The target is a bacterial DUF4145 domain-containing protein.

Target sequence: MTIDSFTKLYERAVDLQRLMSPFITGHLVVEFLLRKLIQIYDVSLTQHADDLKHARLISLNHNISTITDAQKDALVGINKIRNKFAHRITHEPTLADLKTLFIKCKDAFSDFTDGIEQGLSEIDGAASVDQLEEWEIHELFIQIAYDLHHVYHNRGGDIEEF

Starting binder sequence: GSAEKFELAEVLYIIASLFDAKFLKPKRAGKASDEDNERYRSFMAFLIAWIRHLLDEVAAADGETPAVQELRRETDELDEIVKRN

Structure prediction before any mutation:
């Protein structure tokens, strides 16, 4: 492998990581909120929720009605994209993958600050995933976190309990 | 480990800062109801409390490093902005 080939390989790895990082961090934020929603529903389930994997956190929350059908579908979609990053036999998600996800999220969440809609506009204007910025993914997770936290707070959740 | 907790605190600070900036637009346009402002304050308080919790855990493991001190300072500044809104 030449120095030029190594440099190109390194640059590709950095580019893939650029969008993966906000998905990983946002995934942790969603998991935290999904666990807190189970805890506020029934405190005796706290230890069980801590042991649940992400997909089961989503399904349990749907079963106890803390999230809607549309929100469940969107969160499942996010988890699938995160898993694509974790099992990188192929390229990172395509623009089409991200557009489908953002549409699901726009339908499922309030998008009060228009971050999801702005991200859809950026995706529509992009020629490749390389033209997207990580803050667009952060804004997606902001809207999700905002709505999930609203459910938590409305059910008597304490913002200082961790 | 403590490195992952600090990284999460940094990203939570980015998230909180982005949300604060984006909320300002509908507020200045008169489109934020009293309920919207209450949700904003509650969500921001939640994020700030979480950042502080993570920083406390990092400091317990690693001490009050310059990086921890700087992020605390930035988080305190954000808290002051939220309190004025």
């Amino acid at each position: 492998m030449t120095i030029d080939s190594f440099t190109k390989l390194y640059e590709r790895a950095v580019d893939l990581q650029r969008l993966m990082s906000p998905f990983i961090t946002g995934h942790l934020v969603v998991e935290f909120l999904l666990r807190k929603l189970i805890q506020i529903y029934d405190v005796s389930l706290t230890q069980h929720a801590d042991d649940l994997k992400h997909a089961r956190l989503i399904s349990l929350n749907h079963n106890i009605s803390t999230i809607t059908d549309a929100q469940k579908d969107a969160l499942v979609g996010i988890n699938k994209i995160r898993n694509k990053f974790a099992h990188r036999i192929t390229h990172e998600p395509t623009l089409a993958d991200l557009k489908t996800l953002f549409i699901k999220c726009k339908d499922a969440f309030s998008d009060f600050t228009d971050g999801i809609e702005q991200g859809l506009s950026e995706i529509d204007g992009a020629a490749s995933v390389d033209q997207l910025e990580e803050w667009e993914i952060h804004e997606l997770f902001i809207q999700i976190a905002y709505d999930l936290h609203h459910v938590y707070h409305n059910r008597g959740g304490d913002i200082e309990e961790f | 480990g403590s490195a992952e907790k600090f990284e999460l605190a940094e990203v939570l600070y980015i998230i909180a800062s982005l949300f604060d900036a984006k909320f300002l637009k509908p507020k200045r346009a008169g489109k934020a109801s009293d309920e919207d402002n209450e949700r904003y304050r509650s969500f921001m308080a939640f994020l700030i409390a979480w950042i502080r919790h993570l920083l406390d855990e990092v400091a317990a493991a690693d001490g009050e490093t310059p990086a921890v001190q700087e992020l605390r300072r930035e988080t305190d500044e954000l808290d002051e902005i939220v309190k004025r809104n």

All structures and binding effects described here are computed predictions, not measurements.

The first variant, R39E, is predicted to impair binding severely relative to the starting design, the initial incumbent. R39, in binder helix 2, forms a salt bridge with target D147 and a hydrogen bond with H150. Glutamate hydrogen-bonds to target Y146 but loses both original links, and its negative charge probably suits D147 poorly.

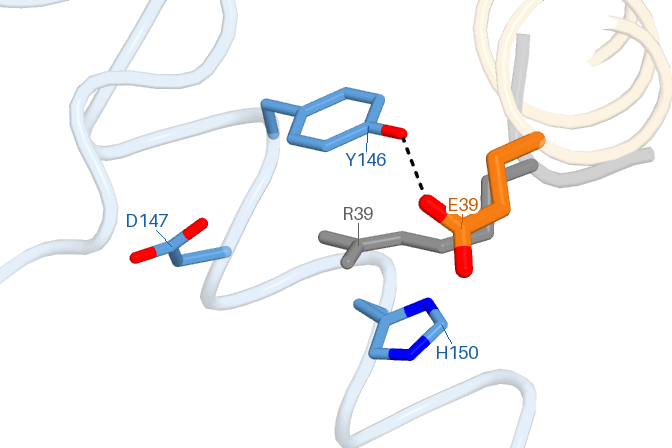
R39E beside target Y146, D147 and H150, with the old side chain gray, the new one orange and target residues blue. Throughout, dashed lines are the polar contacts of just the one model drawn; some don't hold up in repeat predictions, and the text doesn't count them.

Pairing L18H with R39Y is predicted to impair binding greatly. In helix 1, position 18 leaves target I142 for W135 and a hydrogen bond with E139. Y39 still hydrogen-bonds to target H150 but cannot form the salt bridge. That loss is a plausible cause, although either swap could contribute.

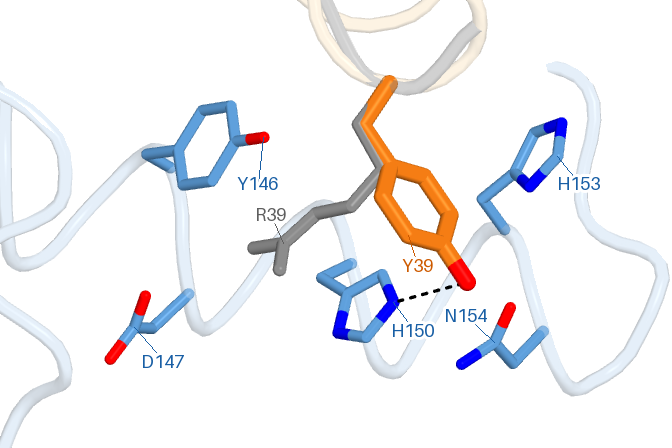
R39Y with target Y146, D147, H150, H153 and N154.

Together, F23Y and F46L are predicted to impair binding sharply. Position 23 in helix 1 stays against target F112. In helix 2, the smaller L46 retains target F32, H149 and I159 but no longer reaches L33 or F162. An underfilled hydrophobic patch may be responsible, though the hydroxyl added at 23 cannot be excluded.

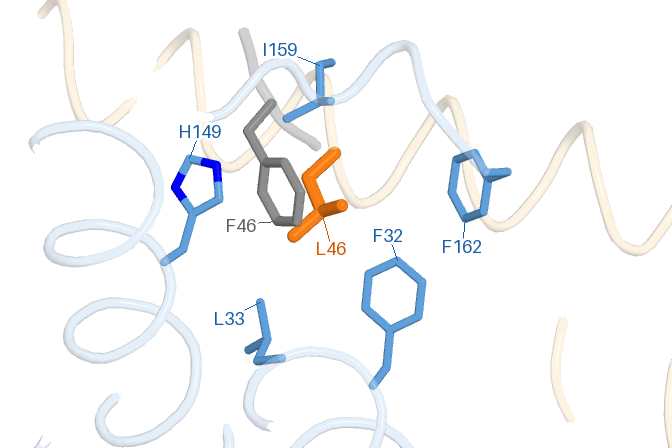
F46L with target F32, L33, H149, I159 and F162.

The swap R39W is predicted to impair binding severely. Tryptophan spreads across target Y146, H150, H153 and N154, yet makes neither of arginine's polar links. Glutamate, tyrosine and tryptophan all forfeit the bridge to target D147, suggesting that positive charge matters more here than bulk.

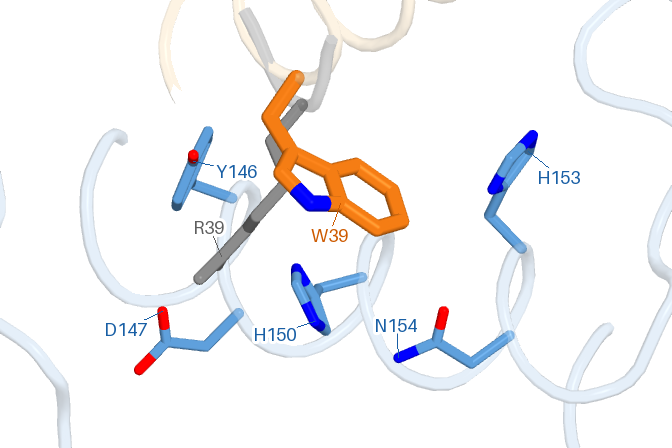
R39W with target Y146, D147, H150, H153 and N154.

In helix 2, F43H is predicted to impair binding greatly. Phenylalanine lies against target A145, Y146 and H149, a surface that may accept the smaller, more polar histidine poorly. The variant cannot be placed reliably on the target, so its contacts are unknown.

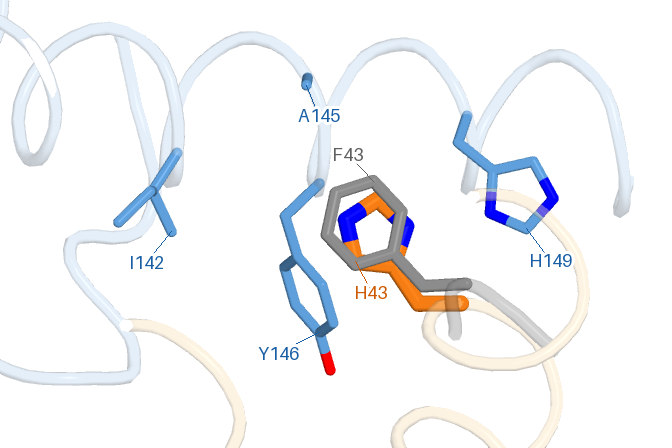
F43H with target I142, A145, Y146 and H149.

A variant carrying S42E and A45E, both in helix 2, is predicted to impair binding. The original residues only graze the target. E42 gains a hydrogen bond to target H153, while E45 remains at the fringe of I159. These contacts do not explain the decline.

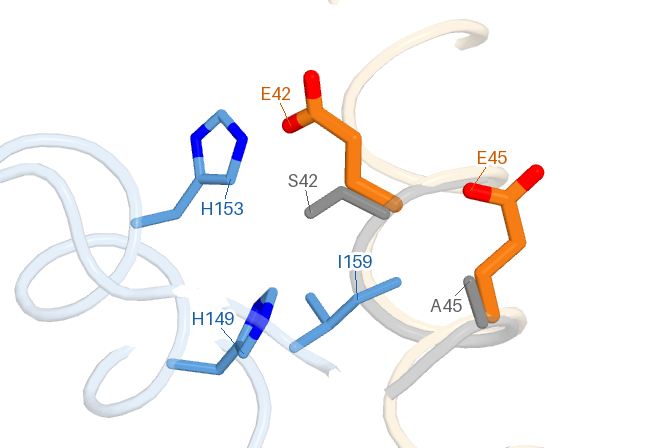
S42E and A45E with target H149, H153 and I159.

In helix 1, I15L is predicted to improve binding, and this variant becomes the incumbent. Leucine keeps the contact with target I142 and adds H138. Moving the side chain's branch farther from the backbone apparently gives a better fit at the same size.

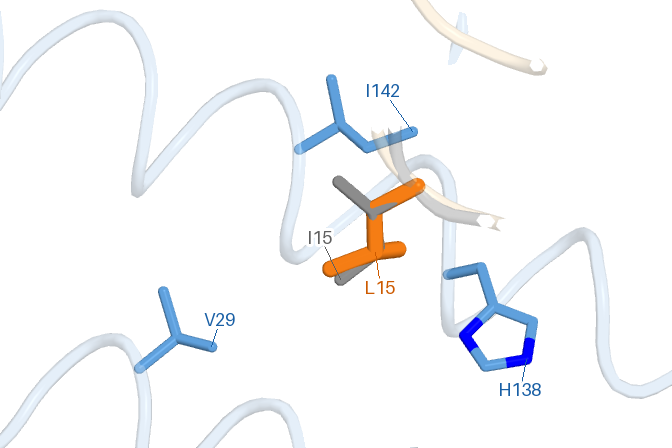
I15L with target V29, H138 and I142.

On this background, S42A leaves predicted binding essentially unchanged and is not kept. Serine skims target H149 and H153, whereas alanine rests against H153. The serine hydroxyl therefore seems dispensable.

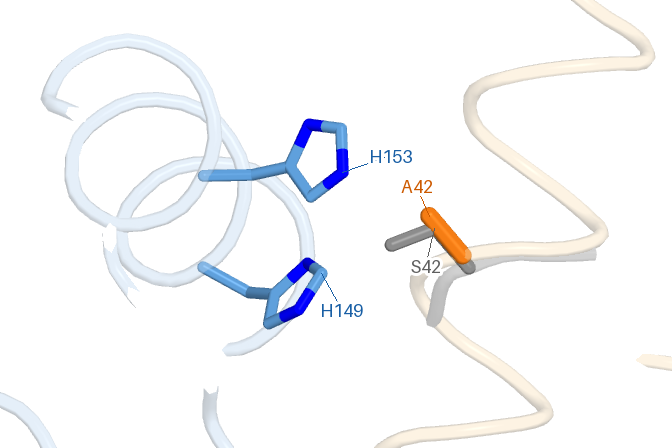
S42A with target H149 and H153.

Combining F43S with F46S is predicted to impair binding severely. In the incumbent, these rings cover a broad target surface that includes F32, L33, I142, Y146, H149 and F162. No dependable binding arrangement emerges with the serines, plausibly because small polar groups cannot replace so much hydrophobic packing.

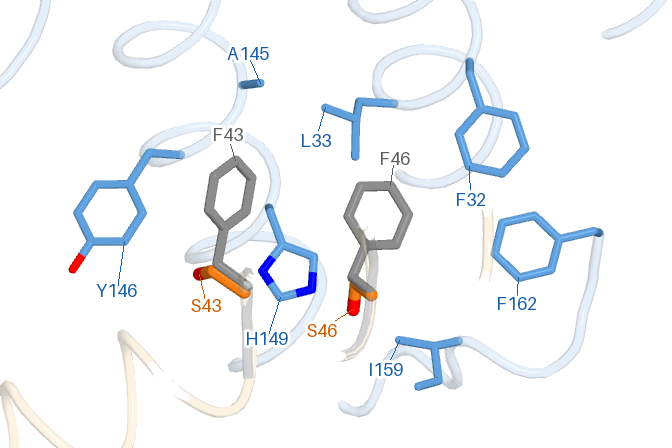
F43S and F46S, laid onto the incumbent's pose, with target F32, L33, A145, Y146, H149, I159 and F162.

The helix 2 swaps F43Y and W50F are predicted to impair binding greatly. The first adds a hydroxyl to the ring facing target A145 and Y146, and the second shrinks the side chain meeting V29, F32 and F162. The variant's placement is uncertain and neither swap can be singled out, but aromatic character alone appears insufficient.

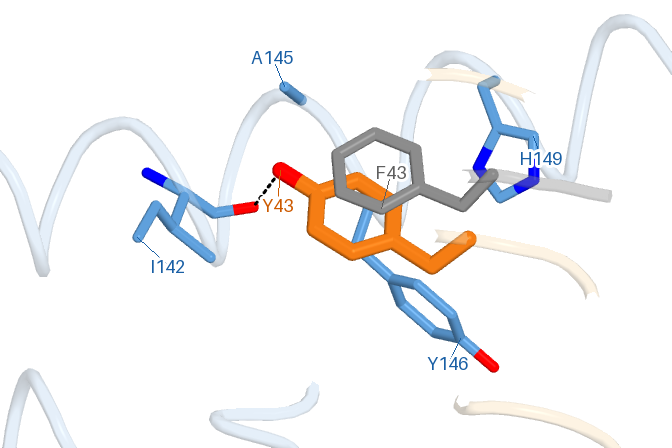
F43Y with target I142, A145, Y146 and H149.

With L12I in helix 1, predicted binding stays about the same, and the incumbent stands. Either isomer only brushes target V29, consistent with a peripheral position. A new contact between binder L18 and target H138 brings no evident benefit.

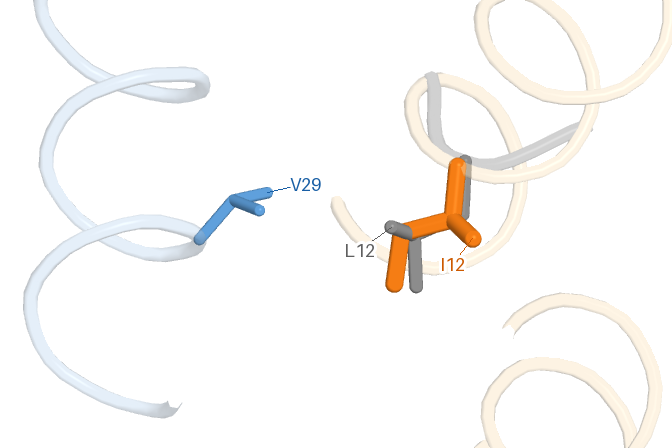
L12I with target V29.

Introducing S42R and A49S into helix 2 is predicted to impair binding. R42 hydrogen-bonds to target H153, and S49 preserves alanine's contact with F162. However, the binder shifts: despite new contacts elsewhere, its L15 leaves target H138 and I142, and its F19 leaves T113. The lost packing may outweigh the new hydrogen bond.

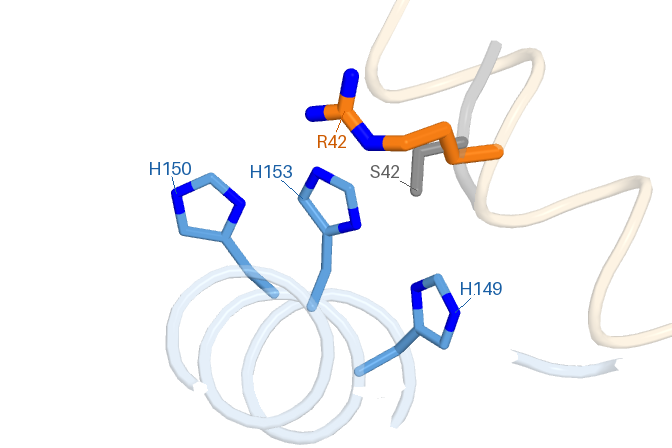
S42R with target H149, H150 and H153.

Together, L18R and S42A are predicted to improve binding, and both pass into the new incumbent. Where L18 merely lies against target E139, arginine forms a salt bridge with it and also contacts W135. A42 again meets target H153. Because S42A alone is neutral, the gain probably comes from R18 and its complementary charge.

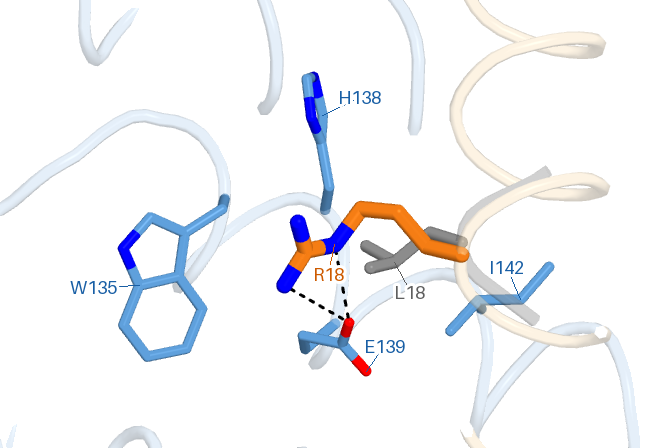
L18R with target W135, H138, E139 and I142.

The pair F23E and A32G is predicted to impair binding sharply. Glutamate gives up the ring's contact with target F112. Binder D36 also loses F112, and binder R39 loses its hydrogen bond to H150. Loop position 32 has no lasting contact with the target in either form, so F23E is the likelier cause, although glycine could loosen the loop.

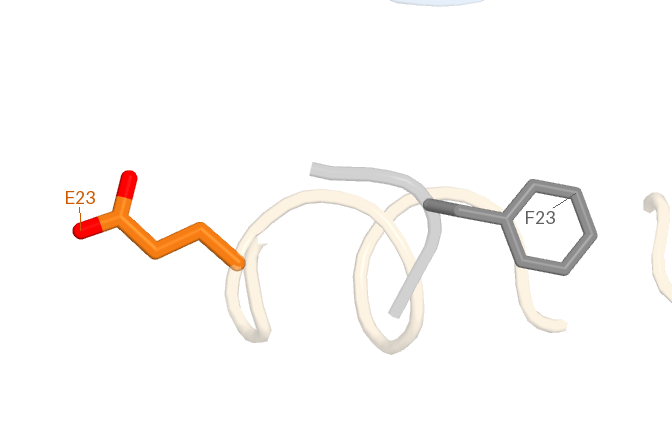
F23E, with the old binder laid onto the new pose and no target residue near enough to draw.

In helix 3, E70Q has little effect on predicted binding and is not carried forward. Neither residue engages the target consistently, which probably explains why removing this charge hardly matters.

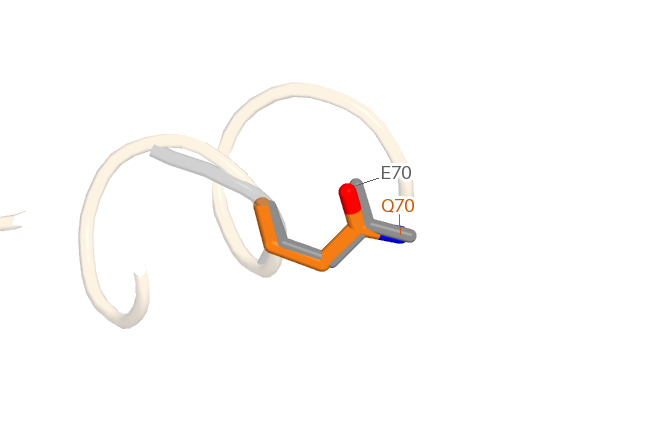
E70Q, with no target residue near enough to draw.

A variant with R18N and F23M is predicted to impair binding. The short, neutral asparagine loses the salt bridge to target E139 and the contact with W135, while methionine still meets target F112. This fits a role for arginine's reach and charge, though losing the ring at 23 may also cost something.

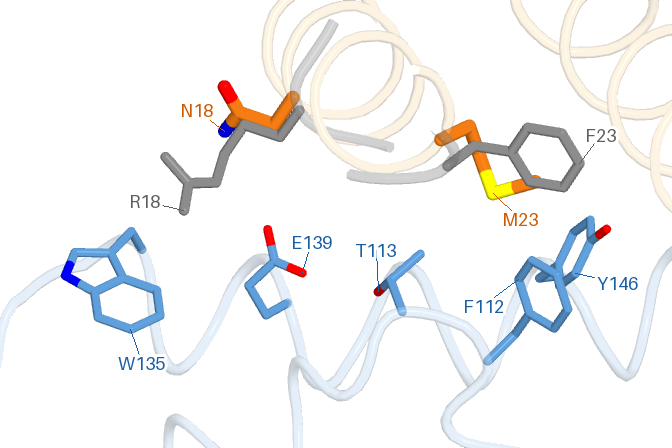
R18N and F23M with target F112, T113, W135, E139 and Y146.

The swap L15Y is predicted to improve binding and is kept. Tyrosine retains leucine's contacts with target H138 and I142 and extends to V29 and F141. Nearby, binder I14 gains target H138, and binder F19 gains F112. The progression from isoleucine through leucine to tyrosine suggests that this largely nonpolar site rewards fuller coverage.

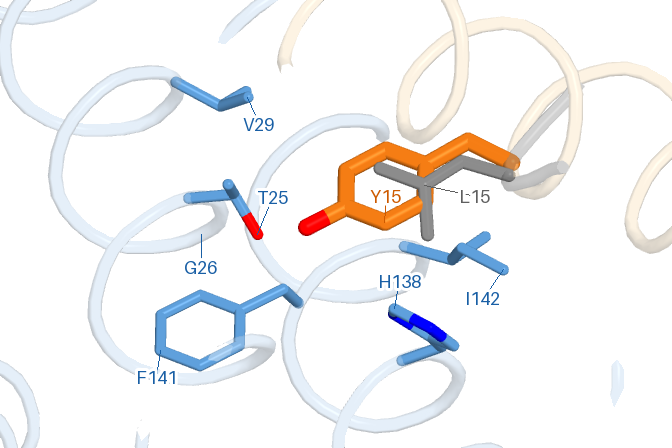
L15Y with target T25, G26, V29, H138, F141 and I142.

This last incumbent is the best design overall. It differs from the start by I15Y, L18R and S42A, which together are predicted to improve binding greatly, and its interface is modelled with confidence.

Final binder sequence: GSAEKFELAEVLYIYASRFDAKFLKPKRAGKASDEDNERYRAFMAFLIAWIRHLLDEVAAADGETPAVQELRRETDELDEIVKRN

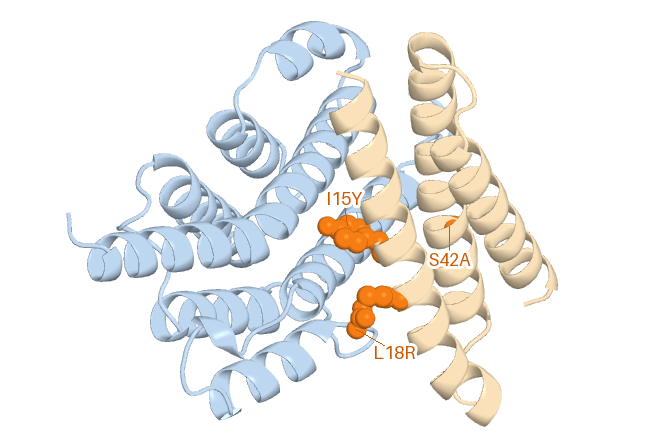
The whole final complex, with the target pale blue, the binder pale orange and side chains that differ from the start as orange spheres.

For this target, the predictions favor two binder helices presenting large hydrophobic side chains alongside well-placed positive charges. On helix 1, they favor tyrosine at 15 against target V29, H138, F141 and I142, and arginine at 18 against W135 and E139. Binder F23 covers target F112 and appears worth keeping, although it is never varied alone. Binder F19 adds packing and K22 another salt bridge to target E139, but neither is tested.

On helix 2, the predictions favor arginine at 39 opposite target D147, and phenylalanine at 43 against A145, Y146 and H149. Large aromatics at 46 and 50 cover the patch around target F32, with support from paired swaps only. Alanine or serine serves at 42. The swaps to avoid are those that remove either arginine's charge, shrink the interface rings or make them more polar, or put long charged residues at 42. A new hydrogen bond or a broader contact is not expected to make up for a lost salt bridge or disturbed packing.